Researcher: A tyrosine on a strand of FlbD, a flagellar protein from Bacillota, stands out at this site. The target sequence is MIQVSRLNGSVFFINPIHIENFEETPDTVITLTNGKKLIVRENAESLIEQLRAFYHSVGGLKVVIQYQSQEHPNE

The starting 85-residue minibinder is SASPKRVKRAMKRIIRRFRKKGLISSGVIARKKSPEDPNASIHTLILDVNVSAEEMLKAVKKILSEEKDELVRELLKKIIEALEQ

Here is the predicted structure of the unmutated complex.
């Protein structure tokens, strides 16, 4: 489980298996596999670290890569 | 460099292929704005691998040999580099 906070400060837990993606632009929005979206106080770095810790705690191999994208005016 | 939407689609395609082949149990895509360039985003792909590192490396190299999309190829090469560390 990872711990997140709503903007009002209330805390709740998400099973990472239900997370599809999250975007910090600039609010952090988590998109769940069912399409539901949650706005949380945590930044992307905090969520990435919680995911890495969760995957480590359940064992197995984790792969993490990064790529930088660029906005284009005609996109 | 690729747009944010194109990067997200490429990463989703990789997750789908890896999941279909039983290589991962989950994959998550994170995006944040670059602190140094307001028109750039940093994407992080986080994979929970369901096979040994040796099996994963072999499988990803085979997938790379079949892939034609240059962005997907670049992402697959990054995954291979991460596995080889």
């Amino acid at each position: 489980m990872i711990q997140v906070s709503r903007l009002n400060g209330s805390v709740f837990f998400i099973n990472p298996i239900h997370i599809e993606n999250f975007e910090e632009t600039p609010d952090t929005v988590i998109t769940l596999t069912n399409g539901k979206k949650l706005i949380v106080r945590e930044n992307a770095e905090s969520l990435i670290e919680q995911l890495r810790a969760f995957y480590h705690s359940v064992g197995g191999l984790k792969v993490v890569i990064q790529y930088q994208s660029q906005e284009h005016p005609n996109e | 460099s690729a747009s944010p939407k194109r990067v997200k689609r490429a990463m989703k395609r990789i997750i789908r292929r890896f999941r279909k082949k039983g290589l991962i149990s989950s994959g998550v895509i994170a995006r944040k704005k670059s602190p140094e360039d307001p028109n750039a985003s940093i994407h992080t792909l986080i994979l929970d691998v369901n096979v040994s590192a040796e099996e994963m490396l072999k499988a990803v190299k085979k997938i790379l040999s079949e892939e034609k999309d240059e962005l997907v190829r670049e992402l697959l090469k990054k995954i291979i580099e991460a596995l080889e560390q």

How do they meet?

Modeller: That tyrosine, target Y67, lies against the binder's first and third helices. Binder strand 1 pairs with target residues 20 to 24, and strand 2 with residues 63 to 69. Between them lie the target's F22, I48, L51 and Y55. Every structure and binding effect here comes from computation rather than measurement.

Researcher: Take the starting design as the baseline. What about swapping A to V at position 30, V to E at position 49 and K to R at position 78?

Modeller: This candidate is predicted to be tolerated, with no real change, so the baseline stays. On strand 1, V30 adds contact with target A44, and on helix 3, R78 hydrogen-bonds to the target's Q66 backbone. Loop residue E49 loses backbone pairing with target L61. Gains and losses may cancel.

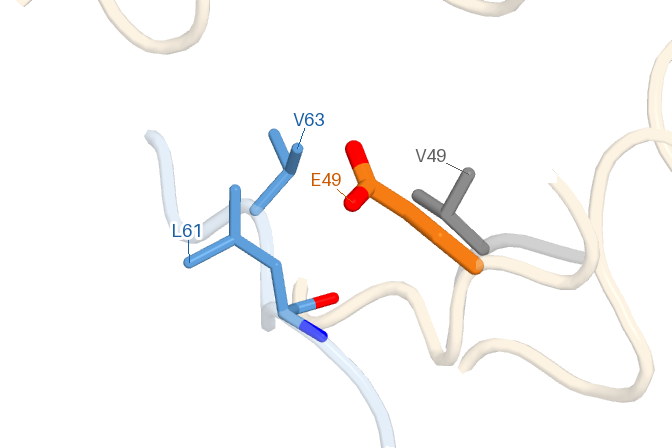
V to E at position 49 beside target L61 and V63, with the old side chain gray, the new one orange and target residues blue. Each close-up shows one of several predicted models, with close polar atoms joined by dashes; some don't hold up in repeat predictions, and the text doesn't count them.

Researcher: And P to A at position 4, S to I at position 26 and A to K at position 30?

Modeller: They are predicted to be damaging. On helix 1, A4 loses most of proline's contact with target S69 and E71. Loop residue I26 trades a hydrogen bond to target Y55 for nonpolar contacts. K30 leaves target F22 and I48, a greasy patch that probably suits a long, charged side chain poorly.

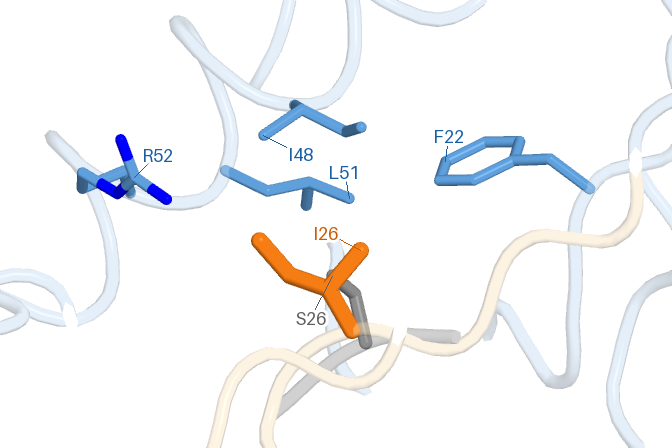
S to I at position 26 near target F22 and L51, with the old binder laid onto the new pose.

Researcher: What about S to N at position 26, R to V at position 31 and D to P at position 48?

Modeller: The combination is predicted to be advantageous and becomes the baseline. N26 turns from target Y55 to hydrogen-bond with the backbone of P16, I17 and I19. V31 gives up salt bridges to target E23 and E71 but keeps its strand pairing, which valine's branched shape generally favors. P48, ending strand 2, still contacts target Y55. The credit cannot be divided among them.

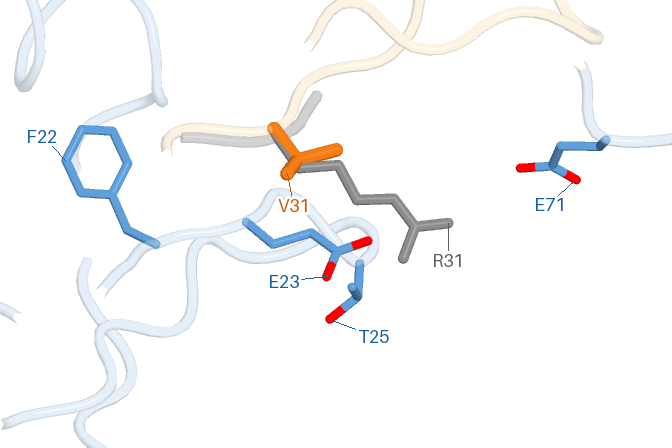
R to V at position 31, with target F22, E23, T25 and E71.

Researcher: Suppose we swap S to T at position 3, V to M at position 7 and P to D at position 48?

Modeller: The predicted effect is damaging. T3 reaches target P73, while M7 on helix 1 and D48 keep their predecessors' partners. Binder N26, however, loses its bonds to target I17 and I19. Proline's rigidity may have helped position the binder there.

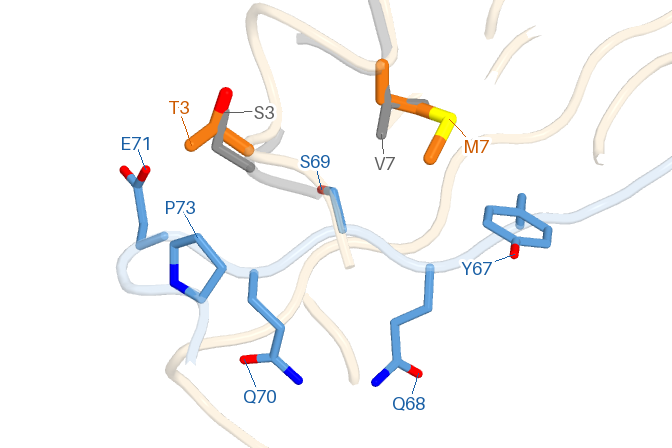
V to M at position 7 and S to T at position 3, with target Y67, S69 and P73.

Researcher: How about N to I at position 26, N to S at position 39 and I to T at position 46?

Modeller: These are predicted to be severely damaging. I26 cannot replace asparagine's hydrogen bonds. On strand 2, the smaller, polar T46 keeps target V64 but loses I48, L51 and Y55, probably leaving that hydrophobic surface underfilled. Loop residue S39 gains a hydrogen bond to target Q70.

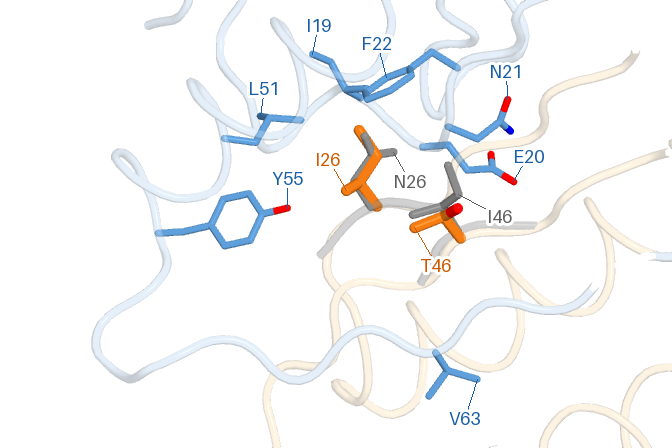
N to I at position 26 and I to T at position 46 near target I19, L51 and Y55, with the old binder laid onto the new pose.

Researcher: What of S to D at position 41, H to N at position 43 and V to M at position 49?

Modeller: This candidate is predicted to be damaging. On strand 2, D41 brings a negative charge near target E23, so repulsion is a plausible cause. N43 keeps histidine's hydrogen bonds to target Y67 and S69, and M49 adds contact with target K62.

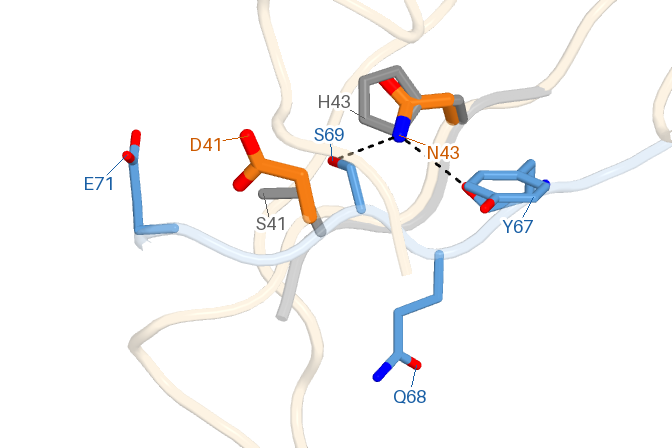
H to N at position 43 and S to D at position 41, with target Y67, S69 and E71.

Researcher: And P to A at position 4, N to V at position 26 and A to Y at position 30?

Modeller: Severely damaging, by the prediction. A4 and V26 only graze the target. Y30 meets target A44 instead of F22 and I48, and strand 1 loses part of its backbone pairing. With valine tolerated and lysine displaced earlier, position 30 seems to have room only for small residues.

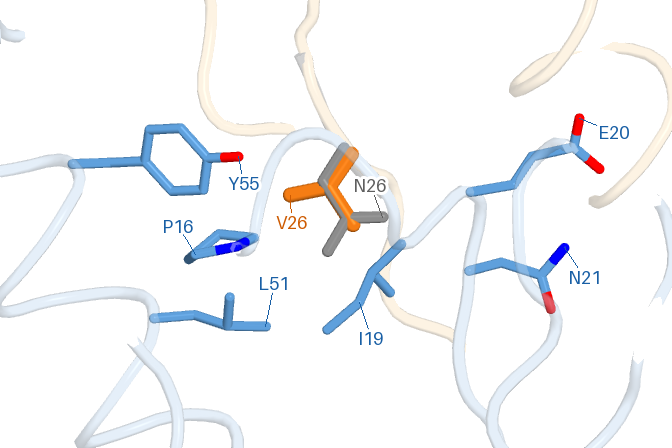
N to V at position 26 near target P16, I19 and Y55, with the old binder laid onto the new pose.

Researcher: What happens with V to T at position 28, A to G at position 40 and L to F at position 71?

Modeller: They are predicted to be advantageous, giving a new baseline. On strand 1, T28 keeps valine's contacts with target F22 and L51, while its hydroxyl bonds to the I19 backbone. That dual character may suit the edge of a hydrophobic patch. Loop residue G40 loses target Q68, and F71 on helix 3 stays against target Y67.

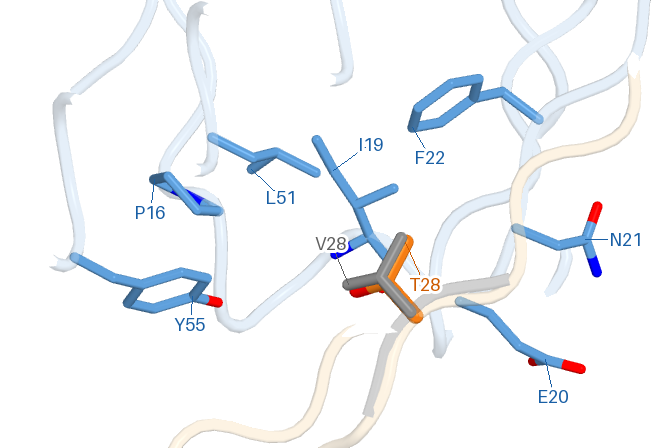
V to T at position 28, with target I19, F22 and L51.

Researcher: Consider A to I at position 2, S to I at position 41 and S to F at position 52.

Modeller: The set is predicted to be severely damaging. Near the binder's N-terminus, I2 loses alanine's backbone bonds to target Y67 and Q70. I41 keeps its strand pairing, but binder H43 loses its bond to target S69. Loop residue F52 finds no lasting partner. Bulk may crowd the region around S69.

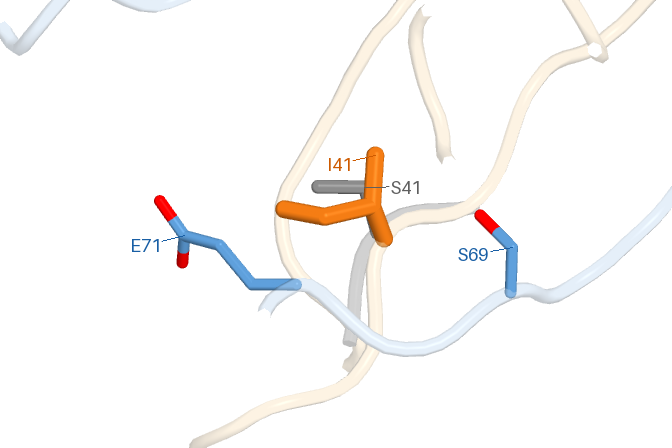
S to I at position 41, with target S69 and E71.

Researcher: What about P to A at position 4, I to V at position 46 and F to L at position 71?

Modeller: Together they are predicted to be damaging. A4 again sheds contact, and V46, a carbon shorter, no longer reaches target I48 or L51. L71 still meets target Y67. As with threonine, shortening position 46 seems costly.

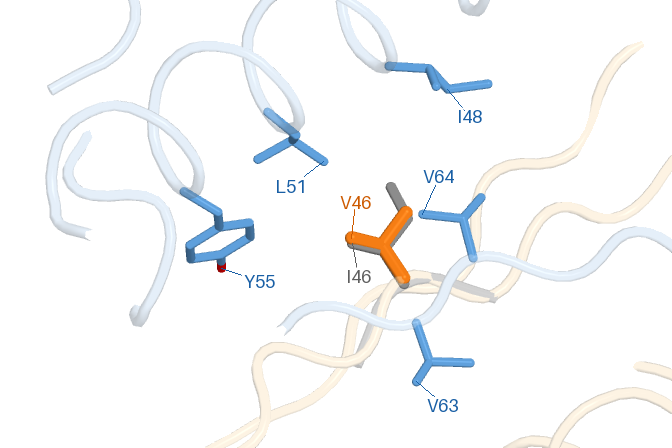
I to V at position 46, with target I48, L51, Y55 and V64.

Researcher: And A to P at position 2, N to S at position 39 and P to F at position 48?

Modeller: Here the predicted effect is severely damaging. P2, lacking an amide hydrogen, loses the backbone bond to target Y67. S39 again bonds to target Q70, and F48 adds target K62. Binder N26 loses target I17 and I19, just as when aspartate replaced P48.

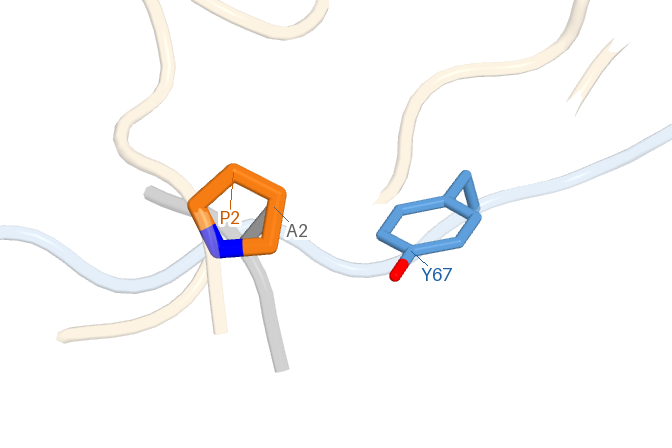
A to P at position 2, beside target Y67.

Researcher: How do K to L at position 8, D to A at position 37 and V to W at position 49 fare?

Modeller: They are predicted to be severely damaging. On helix 1, L8 forfeits the salt bridge to target E23, a likely cost. Loop position 37 has little contact either way. W49 keeps target L61 and adds K62, so its contacts do not explain the drop.

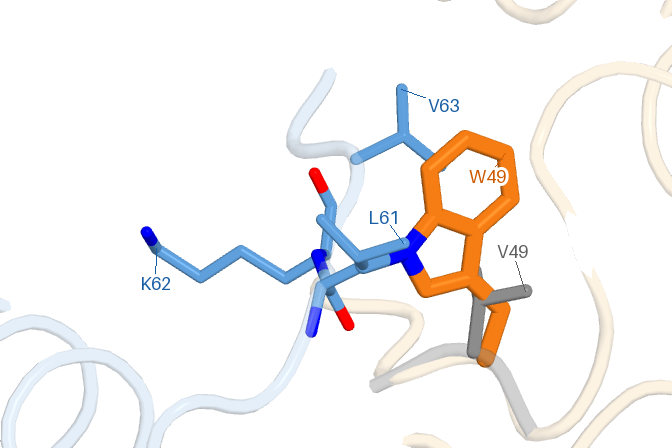
V to W at position 49, with target L61, K62 and V63.

Researcher: Suppose we swap K to G at position 32, H to N at position 43 and F to L at position 71?

Modeller: This candidate is predicted to be advantageous and takes over as the baseline. G32 on strand 1 drops a salt bridge to target E45, while neighboring K33 gains a backbone bond to target E24, perhaps through glycine's flexibility. N43 and L71 keep their main partners. Both also appear in damaging candidates, so neither clearly earns the credit.

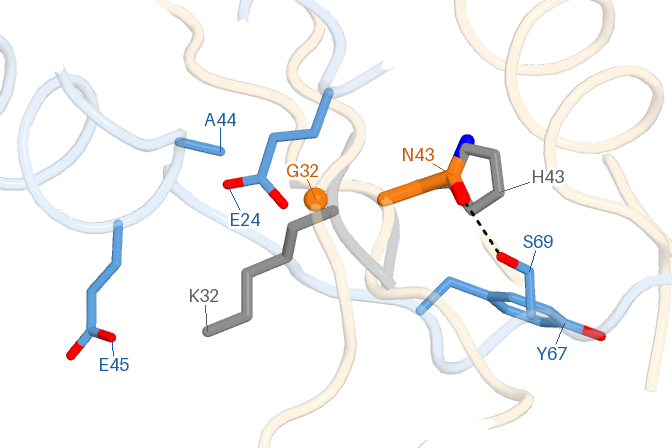
H to N at position 43 and K to G at position 32, with target E24, E45, Y67 and S69.

Researcher: What about L to M at position 47, K to M at position 78 and A to M at position 82?

Modeller: These are predicted to be tolerated, leaving the baseline as it is. M47 on strand 2 keeps target V63, and M78 keeps target I65. On helix 3, M82 gains target V63 and V64 as binder L83 loses V63, apparently one nonpolar contact replacing another.

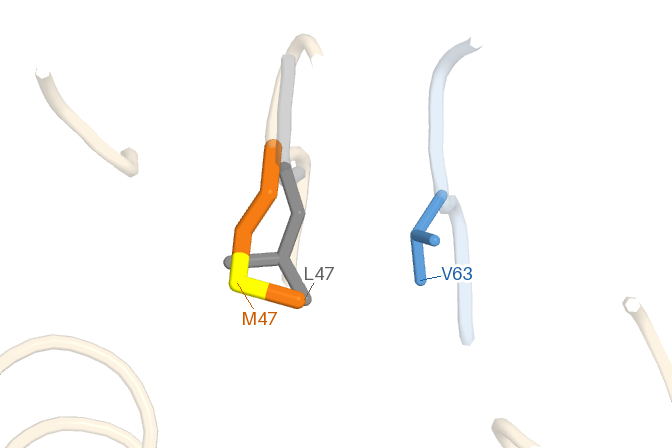
L to M at position 47, beside target V63.

Researcher: And K to L at position 8, L to Q at position 45 and L to F at position 47?

Modeller: The prediction is severely damaging, and no reliable bound arrangement emerges. In the baseline, K8 pairs with target E23, while strand 2 leucines 45 and 47 cover target I65 and V63. Lost charge, added polarity or extra bulk could each be responsible.

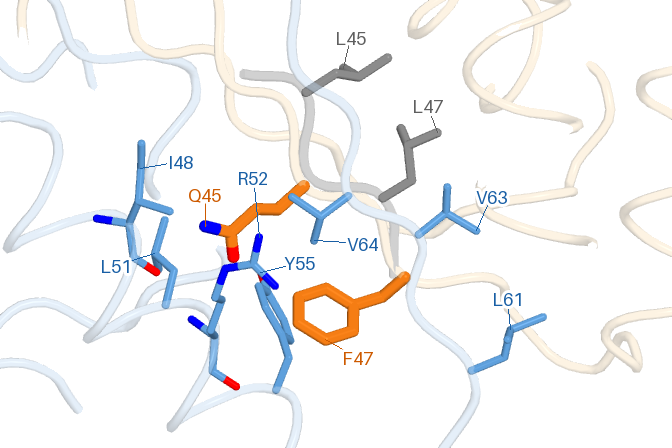
L to F at position 47 and L to Q at position 45 near target L61, V63 and V64, with the variant laid onto the earlier design's pose.

Researcher: What of V to L at position 7, L to E at position 45 and L to I at position 75?

Modeller: They are predicted to be severely damaging, again leaving the binder's placement uncertain. Baseline V7 and L75 contact target Y67, and L45 contacts target I65. The other swaps stay hydrophobic, so a charge at position 45 is the leading suspect.

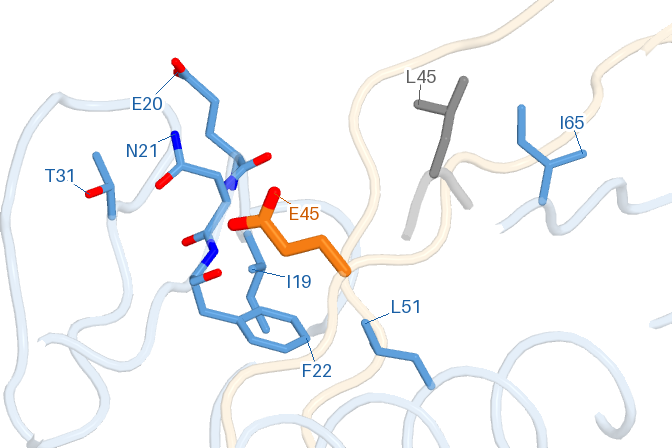
L to E at position 45 near target F22, L51 and I65, with the variant laid onto the earlier design's pose.

Researcher: How about A to S at position 53, E to Y at position 74 and L to A at position 75?

Modeller: This set is predicted to be severely damaging. On helix 3, Y74 gains contact with target Y67, but A75 loses both I65 and Y67, probably leaving a gap. S53 on helix 2 gives up only a faint touch of target L61.

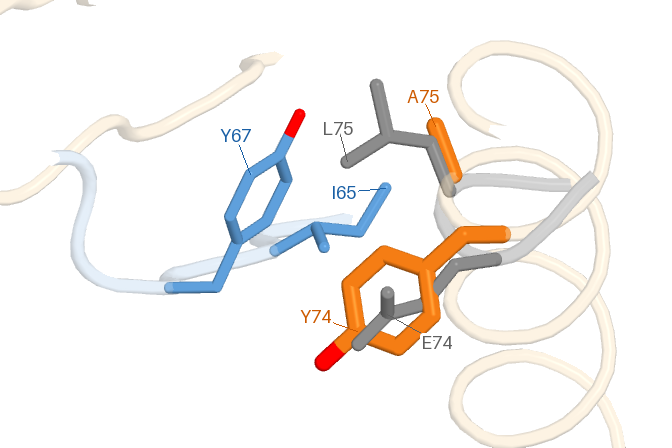
L to A at position 75 and E to Y at position 74, with target I65 and Y67.

Researcher: Which design comes out best?

Modeller: The baseline carrying N26, T28, V31, G32, G40, N43 and P48. It is predicted to bind far better than the start, with a confidently modelled interface. Its sequence is SASPKRVKRAMKRIIRRFRKKGLISNGTIAVGKSPEDPNGSINTLILPVNVSAEEMLKAVKKILSEEKDELVRELLKKIIEALEQ

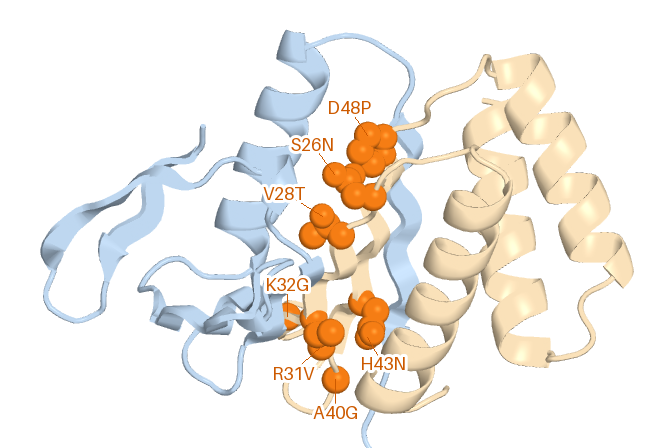
The final complex, with the target pale blue, the binder pale orange and side chains that differ from the start as orange spheres.

Researcher: So what does this target want from a binder?

Modeller: The predictions favor backbone pairing along both target strands, supported by well-fitted hydrophobic side chains. In the binder, that means leucine at 45 and 75 over target I65, isoleucine at 46 against L51 and Y55, leucine or methionine at 47, and a small residue at 30 beside F22. They also favor proline at 4 and 48, lysine at 8 for target E23, asparagine at 26 and threonine at 28.

They disfavor polar residues at 45, shorter ones at 46 or 75, hydrophobic ones at 26, and bulk or negative charge at 41. Since the swaps come in groups, each preference remains an inference.